Designing a minibinder for Weissella soli phosphinothricin acetyltransferase

The target is phosphinothricin acetyltransferase from Weissella soli.

Target sequence: MIRLANLNDLSRLVDIYYQSVEKGGITADWATPDVPVAYLNNLSTHINNPQYPLYVIEDEAKNIIGYSYLAPTRQRAGWKNTVEITYYFDLNHVGRGLGSKMLAFIIDEATRLGYRSLLATIHAKNEASAALLKKFKFDQWGFYPEVVYNAHLDQWFDIGIFGRKLN

Starting binder sequence: SDEKKDKRAEKFLEAITEIIKDRKDEDEEFAIDLIVAAFKNVAKRYKDSKNAKKDVKKFYKALKEIFKDNDEVQEEIDKSYEDAKEELK

Predicted starting complex, target first:
């Protein structure tokens, strides 16, 4: 079941995020193993935010097993109809169709909210996320070579920019 | 690892404390809701951490200082701390 997040969810969302950071190689966010105040504060700004909502996906026992939110791309007026999607899933629940359920939901919500374009920024080698995005009609619109430094691995990583239009 | 898990509650509460400092004067109701949620989050989700009781107590002391001149928020902090201690038993 997918629902709006609330403040009581925050520690669980941070735990899910840390799974991806610790594993590495699947998102751009794995470049910093510590959760900065800015990241947690950013999540909190999506609570009770009808413009850029944060959703959680729960299992039958009401455990949160993933989340996704819409975010502004740039704070300039001409960008207001384009949003970025971000998502994370509990790594012990991958392969259960969570990505497909969440993407279908968040795309419908972005459409309902009147947005015209979606962007997703992923690690260029994150094949699972790229396949998921392509399944939902995203195309690779851009590529940023070596723009992310993972200090844990002492490696530079490429970023793929995926996009699609709504309607 | 167990060491990383033991550090997560502390890092989460430190980040929450900074957010509260930034937001308390602009939106006190949000700050109170975040305090209540933070105690509840740690007591429920990090109770297996060997440092959870210490981390919650440190957070409590920091909040009491931040809101030292606000008796109503002090009472909410006290209530939330007692609830967290009970859950961590």
């Amino acid at each position: 079941m997918i629902r709006l997040a609330n403040l009581n969810d925050l520690s669980r969302l941070v735990d899910i995020y840390y799974q991806s950071v610790e594993k590495g190689g699947i998102t751009a966010d794995w470049a910093t193993p510590d959760v900065p105040v800015a990241y947690l504060n950013n999540l909190s700004t999506h609570i009770n935010n009808p413009q850029y909502p944060l959703y959680v996906i729960e299992d039958e026992a009401k455990n949160i097993i993933g989340y996704s939110y819409l975010a502004p791309t740039r704070q300039r007026a001409g960008w207001k109809n384009t949003v970025e999607i971000t998502y994370y899933f509990d790594l012990n629940h991958v392969g259960r169709g969570l990505g497909s359920k969440m993407l279908a939901f968040i795309i419908d919500e972005a459409t309902r909210l009147g947005y015209r374009s979606l962007l997703a920024t992923i690690h260029a080698k994150n094949e699972a996320s790229a396949a998921l995005l392509k399944k939902f009609k995203f195309d690779q619109w851009g590529f940023y070579p070596e723009v992310v430094y993972n200090a844990h691995l002492d490696q530079w990583f490429d970023i793929g920019i995926f996009g699609r239009k709504l309607n | 690892s167990d060491e990383k898990k033991d550090k997560r509650a502390e890092k989460f509460l430190e980040a929450i404390t900074e957010i509260i400092k930034d937001r308390k004067d602009e939106d006190e109701e949000f700050a109170i809701d975040l305090i209540v949620a933070a105690f509840k989050n740690v007591a429920k989700r990090y109770k297996d951490s060997k440092n959870a009781k210490k981390d919650v107590k440190k957070f409590y002391k920091a909040l009491k200082e931040i809101f030292k001149d606000n008796d109503e928020v002090q009472e909410e902090i006290d209530k939330s701390y007692e609830d967290a201690k009970e859950e961590l038993k």

Every structure and outcome here comes from computer prediction, and none has been measured in an experiment.

1. Relative to the starting binder, is the R23K/D55K variant predicted to bind more tightly or more loosely? Result: More loosely. Position 23, in the binder's first helix, only grazes target N41 as either arginine or lysine. Position 55, in the third helix, reverses its charge but has no lasting contact with the target. The contacts do not explain the loss, and the starting design remains the running best.

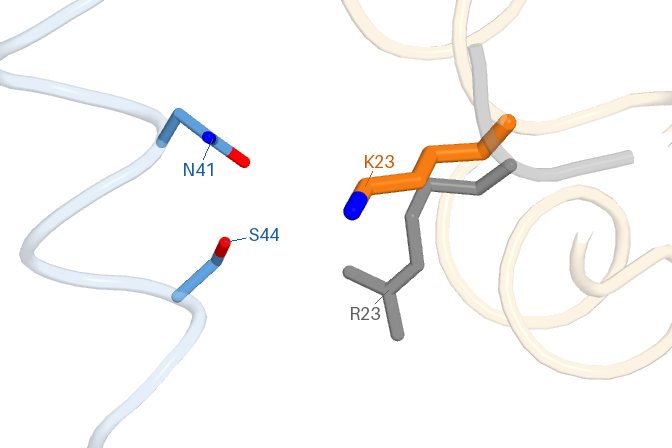
R23K beside target N41 and S44, with the old side chain in gray, the new one in orange and target residues in blue. Throughout, dashed lines are the polar contacts of just the one model drawn; the description keeps to bonds found in a majority of the models.

2. What does K5R/I19L do to the predicted strength of the complex? Result: Nothing notable. Both swaps are in the first helix, where position 5 stays clear of the target. Leucine at 19 rests against target L40 and N41 just as isoleucine does, suggesting that either nonpolar shape fits. Neither swap is kept.

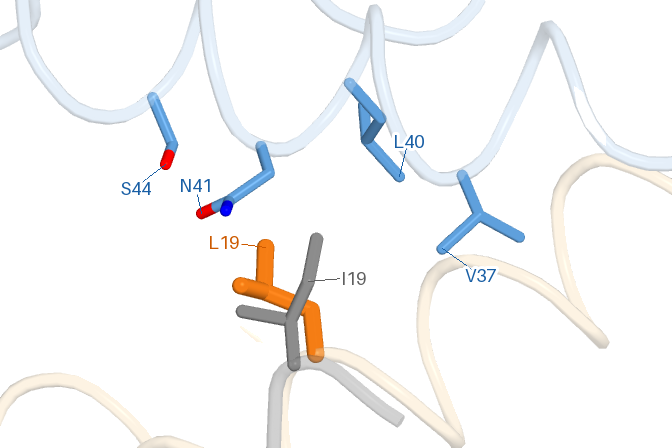
I19L with target V37, L40, N41 and S44.

3. What is the net effect on computed binding when the running best is given I19Y/D33A? Result: A large net loss. Binder I19 lies against target L40 and N41, while D33, in the second helix, only brushes target L7. The variant cannot be placed on the target with confidence, so its contacts are unknown. Tyrosine may be too bulky for position 19, though D33A could contribute. The running best stands.

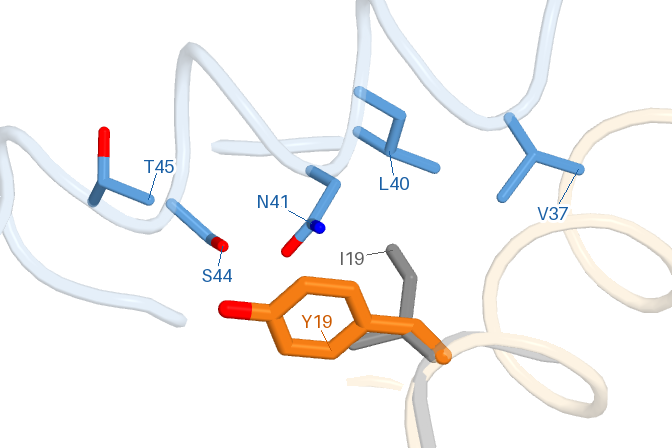
I19Y, with the variant laid onto the earlier design's pose, near target V37, L40, N41, S44 and T45.

4. Suppose I19L/N41S were introduced into the binder. What would happen to its predicted binding? Result: It would likely improve. L19 keeps the contacts with target L40 and N41. In the binder's second helix, serine at 41 gives up the asparagine's hydrogen bonds to target L7 and S11 but still touches N8. Elsewhere, binder R8 gains a salt bridge to target D15, and binder A15 leaves target V37. Since I19L made little difference in trial 2, N41S is the likelier cause, perhaps because a smaller residue lets the helices settle together. Both swaps enter the running best.

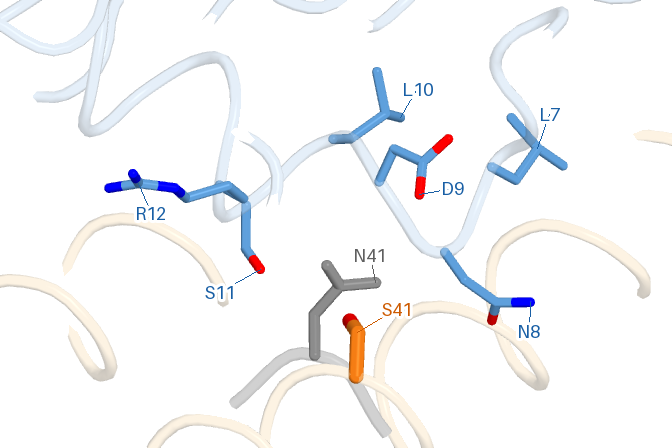
N41S with target L7, N8, D9, L10, S11 and R12.

5. Is L19I/R45L expected to be a tighter or a looser binder than the running best? Result: Looser. Isoleucine at 19 keeps the same neighbors. R45, in the binder's second helix, forms a salt bridge with target D15 despite lying near the positive target R12. Leucine sits against target S11 and R12 but cannot pair with D15. Binder S41 gains a hydrogen bond to target S11, while R23 and F30 lose their links to target N41 and S44. The missing salt bridge is a plausible cause, and both swaps are dropped.

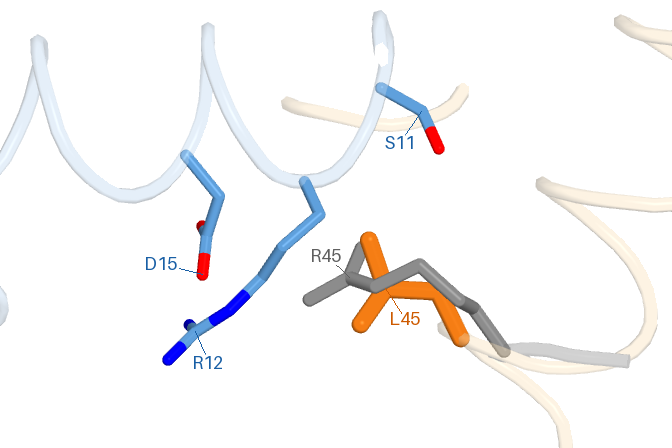
R45L with target S11, R12 and D15.

6. How does D6E/R23K change the modelled strength of the complex? Result: It strengthens it. Position 6, in the first helix, has no stable target contact either way. Lysine at 23 trades the arginine's hydrogen bond to target N41 for a glancing touch, and binder L34 now meets target L7. That nonpolar contact may help, but R23K was also part of the loss in trial 1, so neither swap can claim the credit. Both are carried forward.

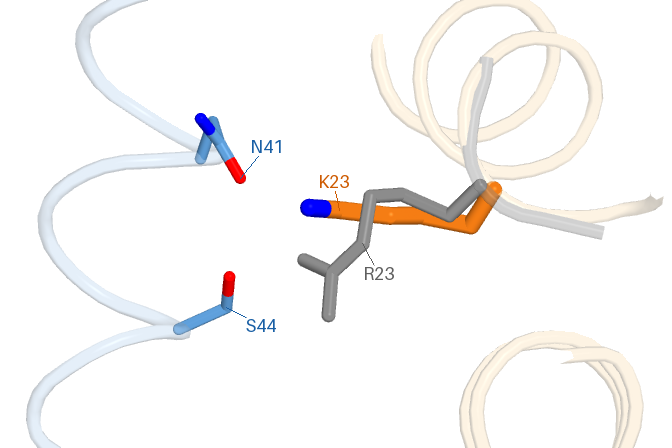
R23K with target N41 and S44.

7. What net effect on binding is predicted for K4E/R45G? Result: A net loss. At the start of the binder's first helix, K4E replaces a positive charge near target E22 with a negative one that should repel it. R45G removes the salt bridge to target D15 and the contacts with S11 and R12, and glycine also tends to destabilize helices. Either swap could hurt, and neither is kept.

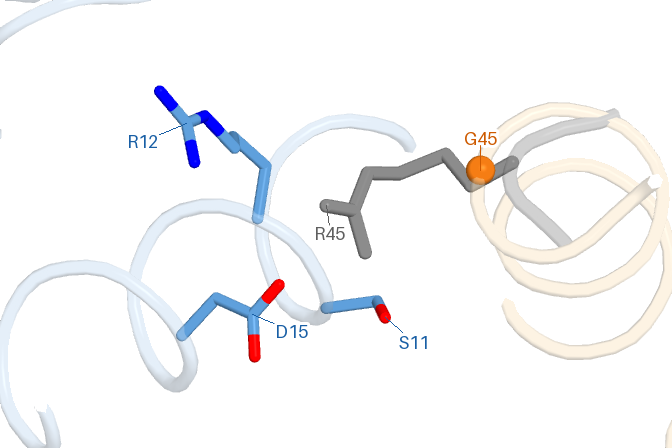
R45G with target S11, R12 and D15.

8. If the binder carried K11S/L19Y, how would its predicted binding respond? Result: It would probably weaken a great deal. Serine at 11, in the first helix, hydrogen-bonds to the backbone of target P33 and touches D34, but the lysine's salt bridge to D34 is gone. Y19 reaches target V37 and hydrogen-bonds to N41 and S44, yet leaves L40. Binder F12 also loses target L40, and binder L34 and S41 lose target L7 and N8. The new hydrogen bonds seem a poor exchange for the salt bridge and close packing. The running best is unchanged.

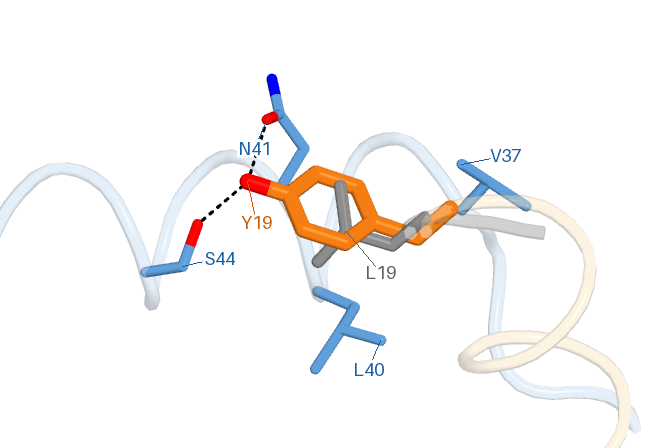
L19Y with target V37, L40, N41 and S44.

9. Compared with the running best, is F12H/E18L tighter or looser in the prediction? Result: Much looser. In the binder's first helix, F12 nestles against target L10, S11 and L40, and E18 lies along target V37. The variant has no reliable bound arrangement. Histidine is smaller and more polar than phenylalanine and probably suits the leucine patch poorly, although E18L is not tested separately. Both swaps are discarded.

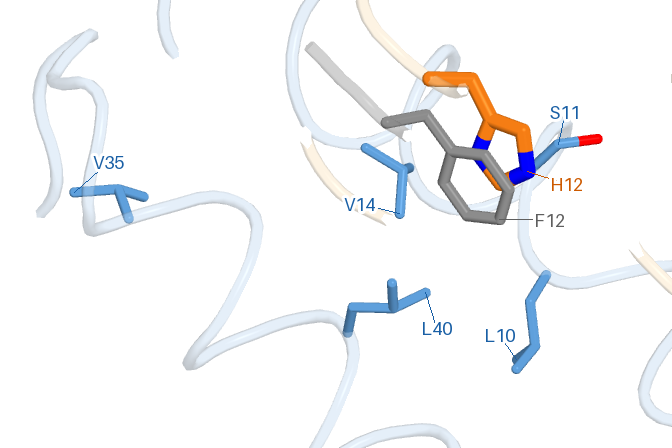
F12H with target L10, S11, V14, V35 and L40.

10. What is F30K/D33E expected to do to the strength of the complex? Result: Weaken it. Both positions are in the second helix. The F30 ring lies against target L7, whereas lysine only skims L7 and S44. Position 33 makes marginal contact with L7 as either acid. Losing nonpolar cover over that leucine is the likelier explanation, and the running best stays.

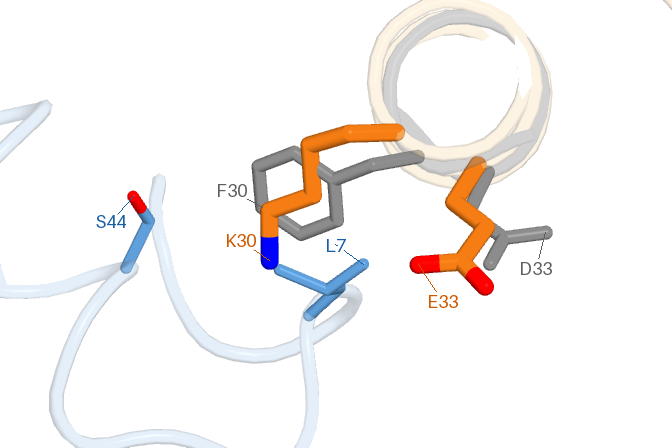
F30K and D33E with target L7 and S44.

11. On balance, what does I16V/A31Y do to computed binding? Result: It brings a net gain. Valine at 16, in the first helix, holds the contact with target L40 using a smaller side chain. Tyrosine at 31, in the second, just reaches target N41, which alanine does not. Binder S41 gains a hydrogen bond to target S11, while binder L34 loses target L7. A subtle reseating may be responsible, but the contacts single out neither swap. Both join the running best.

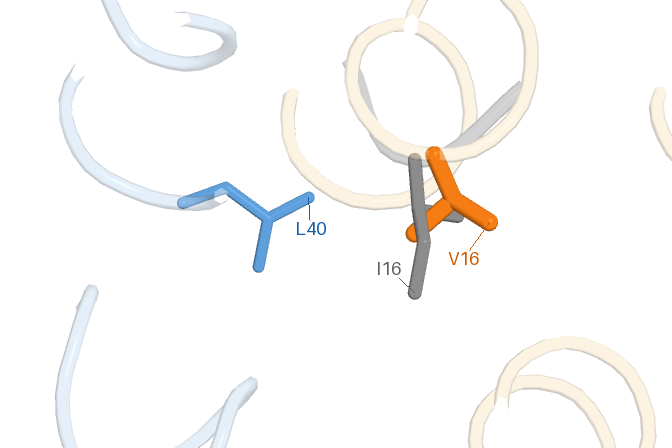
I16V with target L40.

12. Suppose K4E/R45G were introduced into this updated binder. What would happen to its modelled binding? Result: It would probably weaken sharply. E4 again sits near the like charge of target E22, and G45 loses the arginine's links to target S11, R12 and D15. Binder S41 lets go of target N8 and S11, and binder Y46 loses its hydrogen bond to D15. New contacts from binder R8 to target D15 and Y18, and from binder K11 to target P33, apparently cannot make up for the second helix's losses. The swaps are not kept.

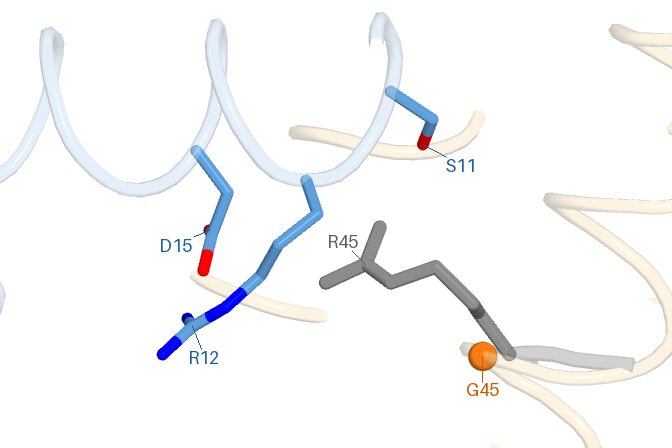
R45G with target S11, R12 and D15.

13. Is L19H/K40R predicted to hold the target more tightly or more loosely than the running best? Result: Far more loosely. Histidine at 19 stays against target L40 and N41 and hydrogen-bonds to N41 and S44, but loses V37. Binder K11 also loses its salt bridge to target D34. Position 40, in the second helix, hardly reaches target N8 with either side chain. As with tyrosine, a polar ring at 19 seems to disturb the first helix's fit. The running best stands.

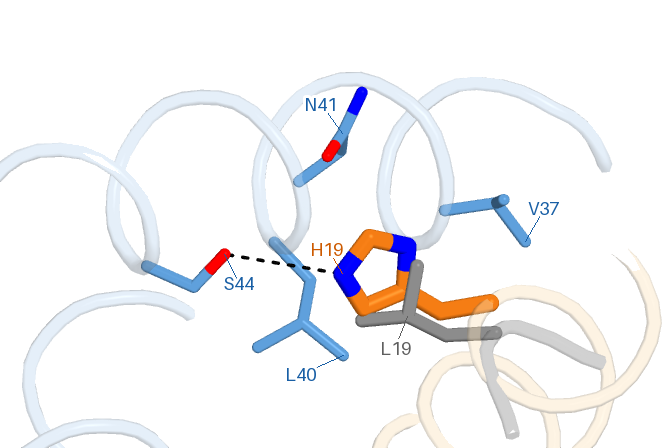
L19H with target V37, L40, N41 and S44.

14. What does A37M/R45Q do to the computed strength of the complex? Result: It weakens it greatly. Methionine at 37, in the second helix, meets the same target L7 and N8 as alanine, with more bulk, and binder S41 loses N8. Q45 hydrogen-bonds to target S11 and the R12 backbone but, being neutral, forms no salt bridge with D15. Crowding and the lost charge pair could both matter. Neither swap is retained.

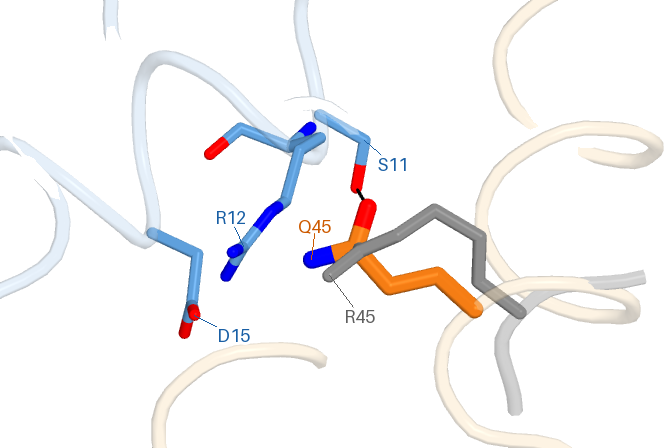
R45Q with target S11, R12 and D15.

15. What is the predicted net effect of K11L/F12S on binding? Result: A large net loss. Leucine cannot reproduce binder K11's salt bridge to target D34, and serine is too small and polar to cover target L10, S11, V14 and L40 as F12 does. No dependable complex emerges, so this reasoning rests on the old contacts and cannot divide the blame. The running best is unchanged.

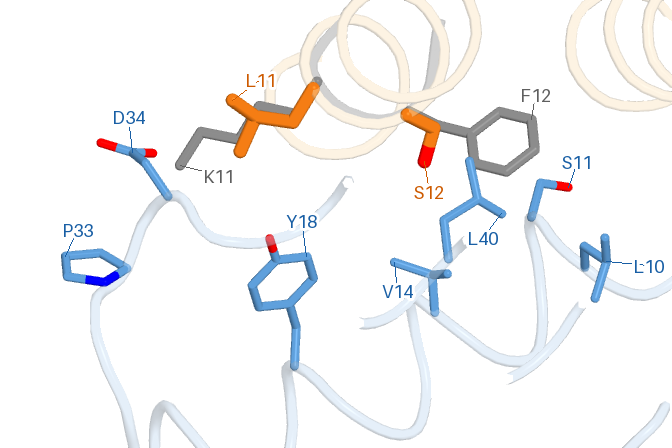
F12S and K11L, with the variant laid onto the earlier design's pose, near target L10, S11, V14, Y18, P33, D34 and L40.

16. With K11Y/Y31L in the binder, what would be expected of its binding? Result: It would probably weaken. Y11 leans on P33 in a target loop but gives up the salt bridge to neighboring D34. L31 loses the tyrosine's faint touch on target N41, and binder S41 loses its hydrogen bond to target S11. The result fits a preference for positive charge at 11, though Y31L may share the cost. Both swaps are dropped.

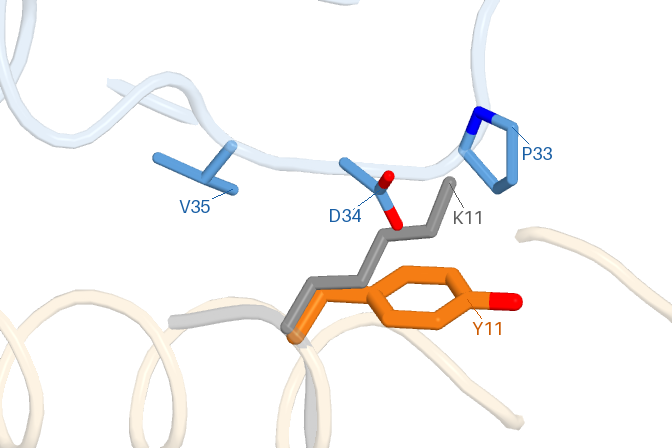
K11Y with target P33, D34 and V35.

17. Relative to the running best, is V16M/R45Q modelled as a tighter or a looser binder? Result: Much looser. The longer M16 still touches target L40, and Q45 again keeps hydrogen bonds while losing the salt bridge to target D15. Binder R8 picks up D15, but F30 and S41 lose their links to target S44 and S11. A second large loss with R45Q suggests that glutamine is a poor substitute, although methionine may also crowd the interface. Neither swap is kept.

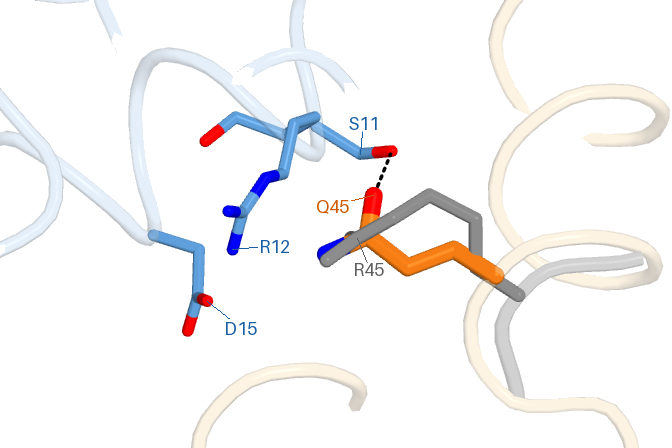
R45Q with target S11, R12 and D15.

The best design overall is the one from trial 11, carrying D6E/I16V/I19L/R23K/A31Y/N41S. It has a confidently modelled interface and is predicted to bind far better than the starting design.

Final binder sequence: SDEKKEKRAEKFLEAVTELIKDKKDEDEEFYIDLIVAAFKSVAKRYKDSKNAKKDVKKFYKALKEIFKDNDEVQEEIDKSYEDAKEELK

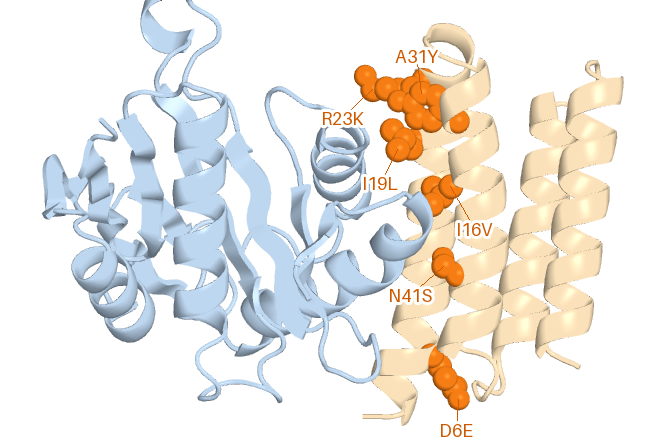
The whole final complex, with the target in pale blue, the binder in pale orange and the side chains that differ from the start as orange spheres.

What does this target want from a binder? The predictions favor a nonpolar center on the first helix: phenylalanine at 12 against target L10, V14 and L40, a compact valine at 16 against L40, and leucine or isoleucine at 19 by L40 and N41. Binder E18 lies alongside, on target V37. On the second helix, they favor phenylalanine at 30 over target L7, and small residues, A37 and S41, where the binder approaches target L7, N8 and S11.

Around that center, the predictions favor positive side chains facing the target's acids: binder R8 with E22, K11 with D34, and R45 with D15, which also takes a hydrogen bond from binder Y46. Every variant that replaces K11, F12 or R45 fares worse. The predictions also argue against polar rings at 19, lysine at 30, an acid at 4 near target E22, and possibly methionine at 16 or 37. Because all swaps come in pairs, these preferences are inferences, best supported where the same pattern recurs with different partners.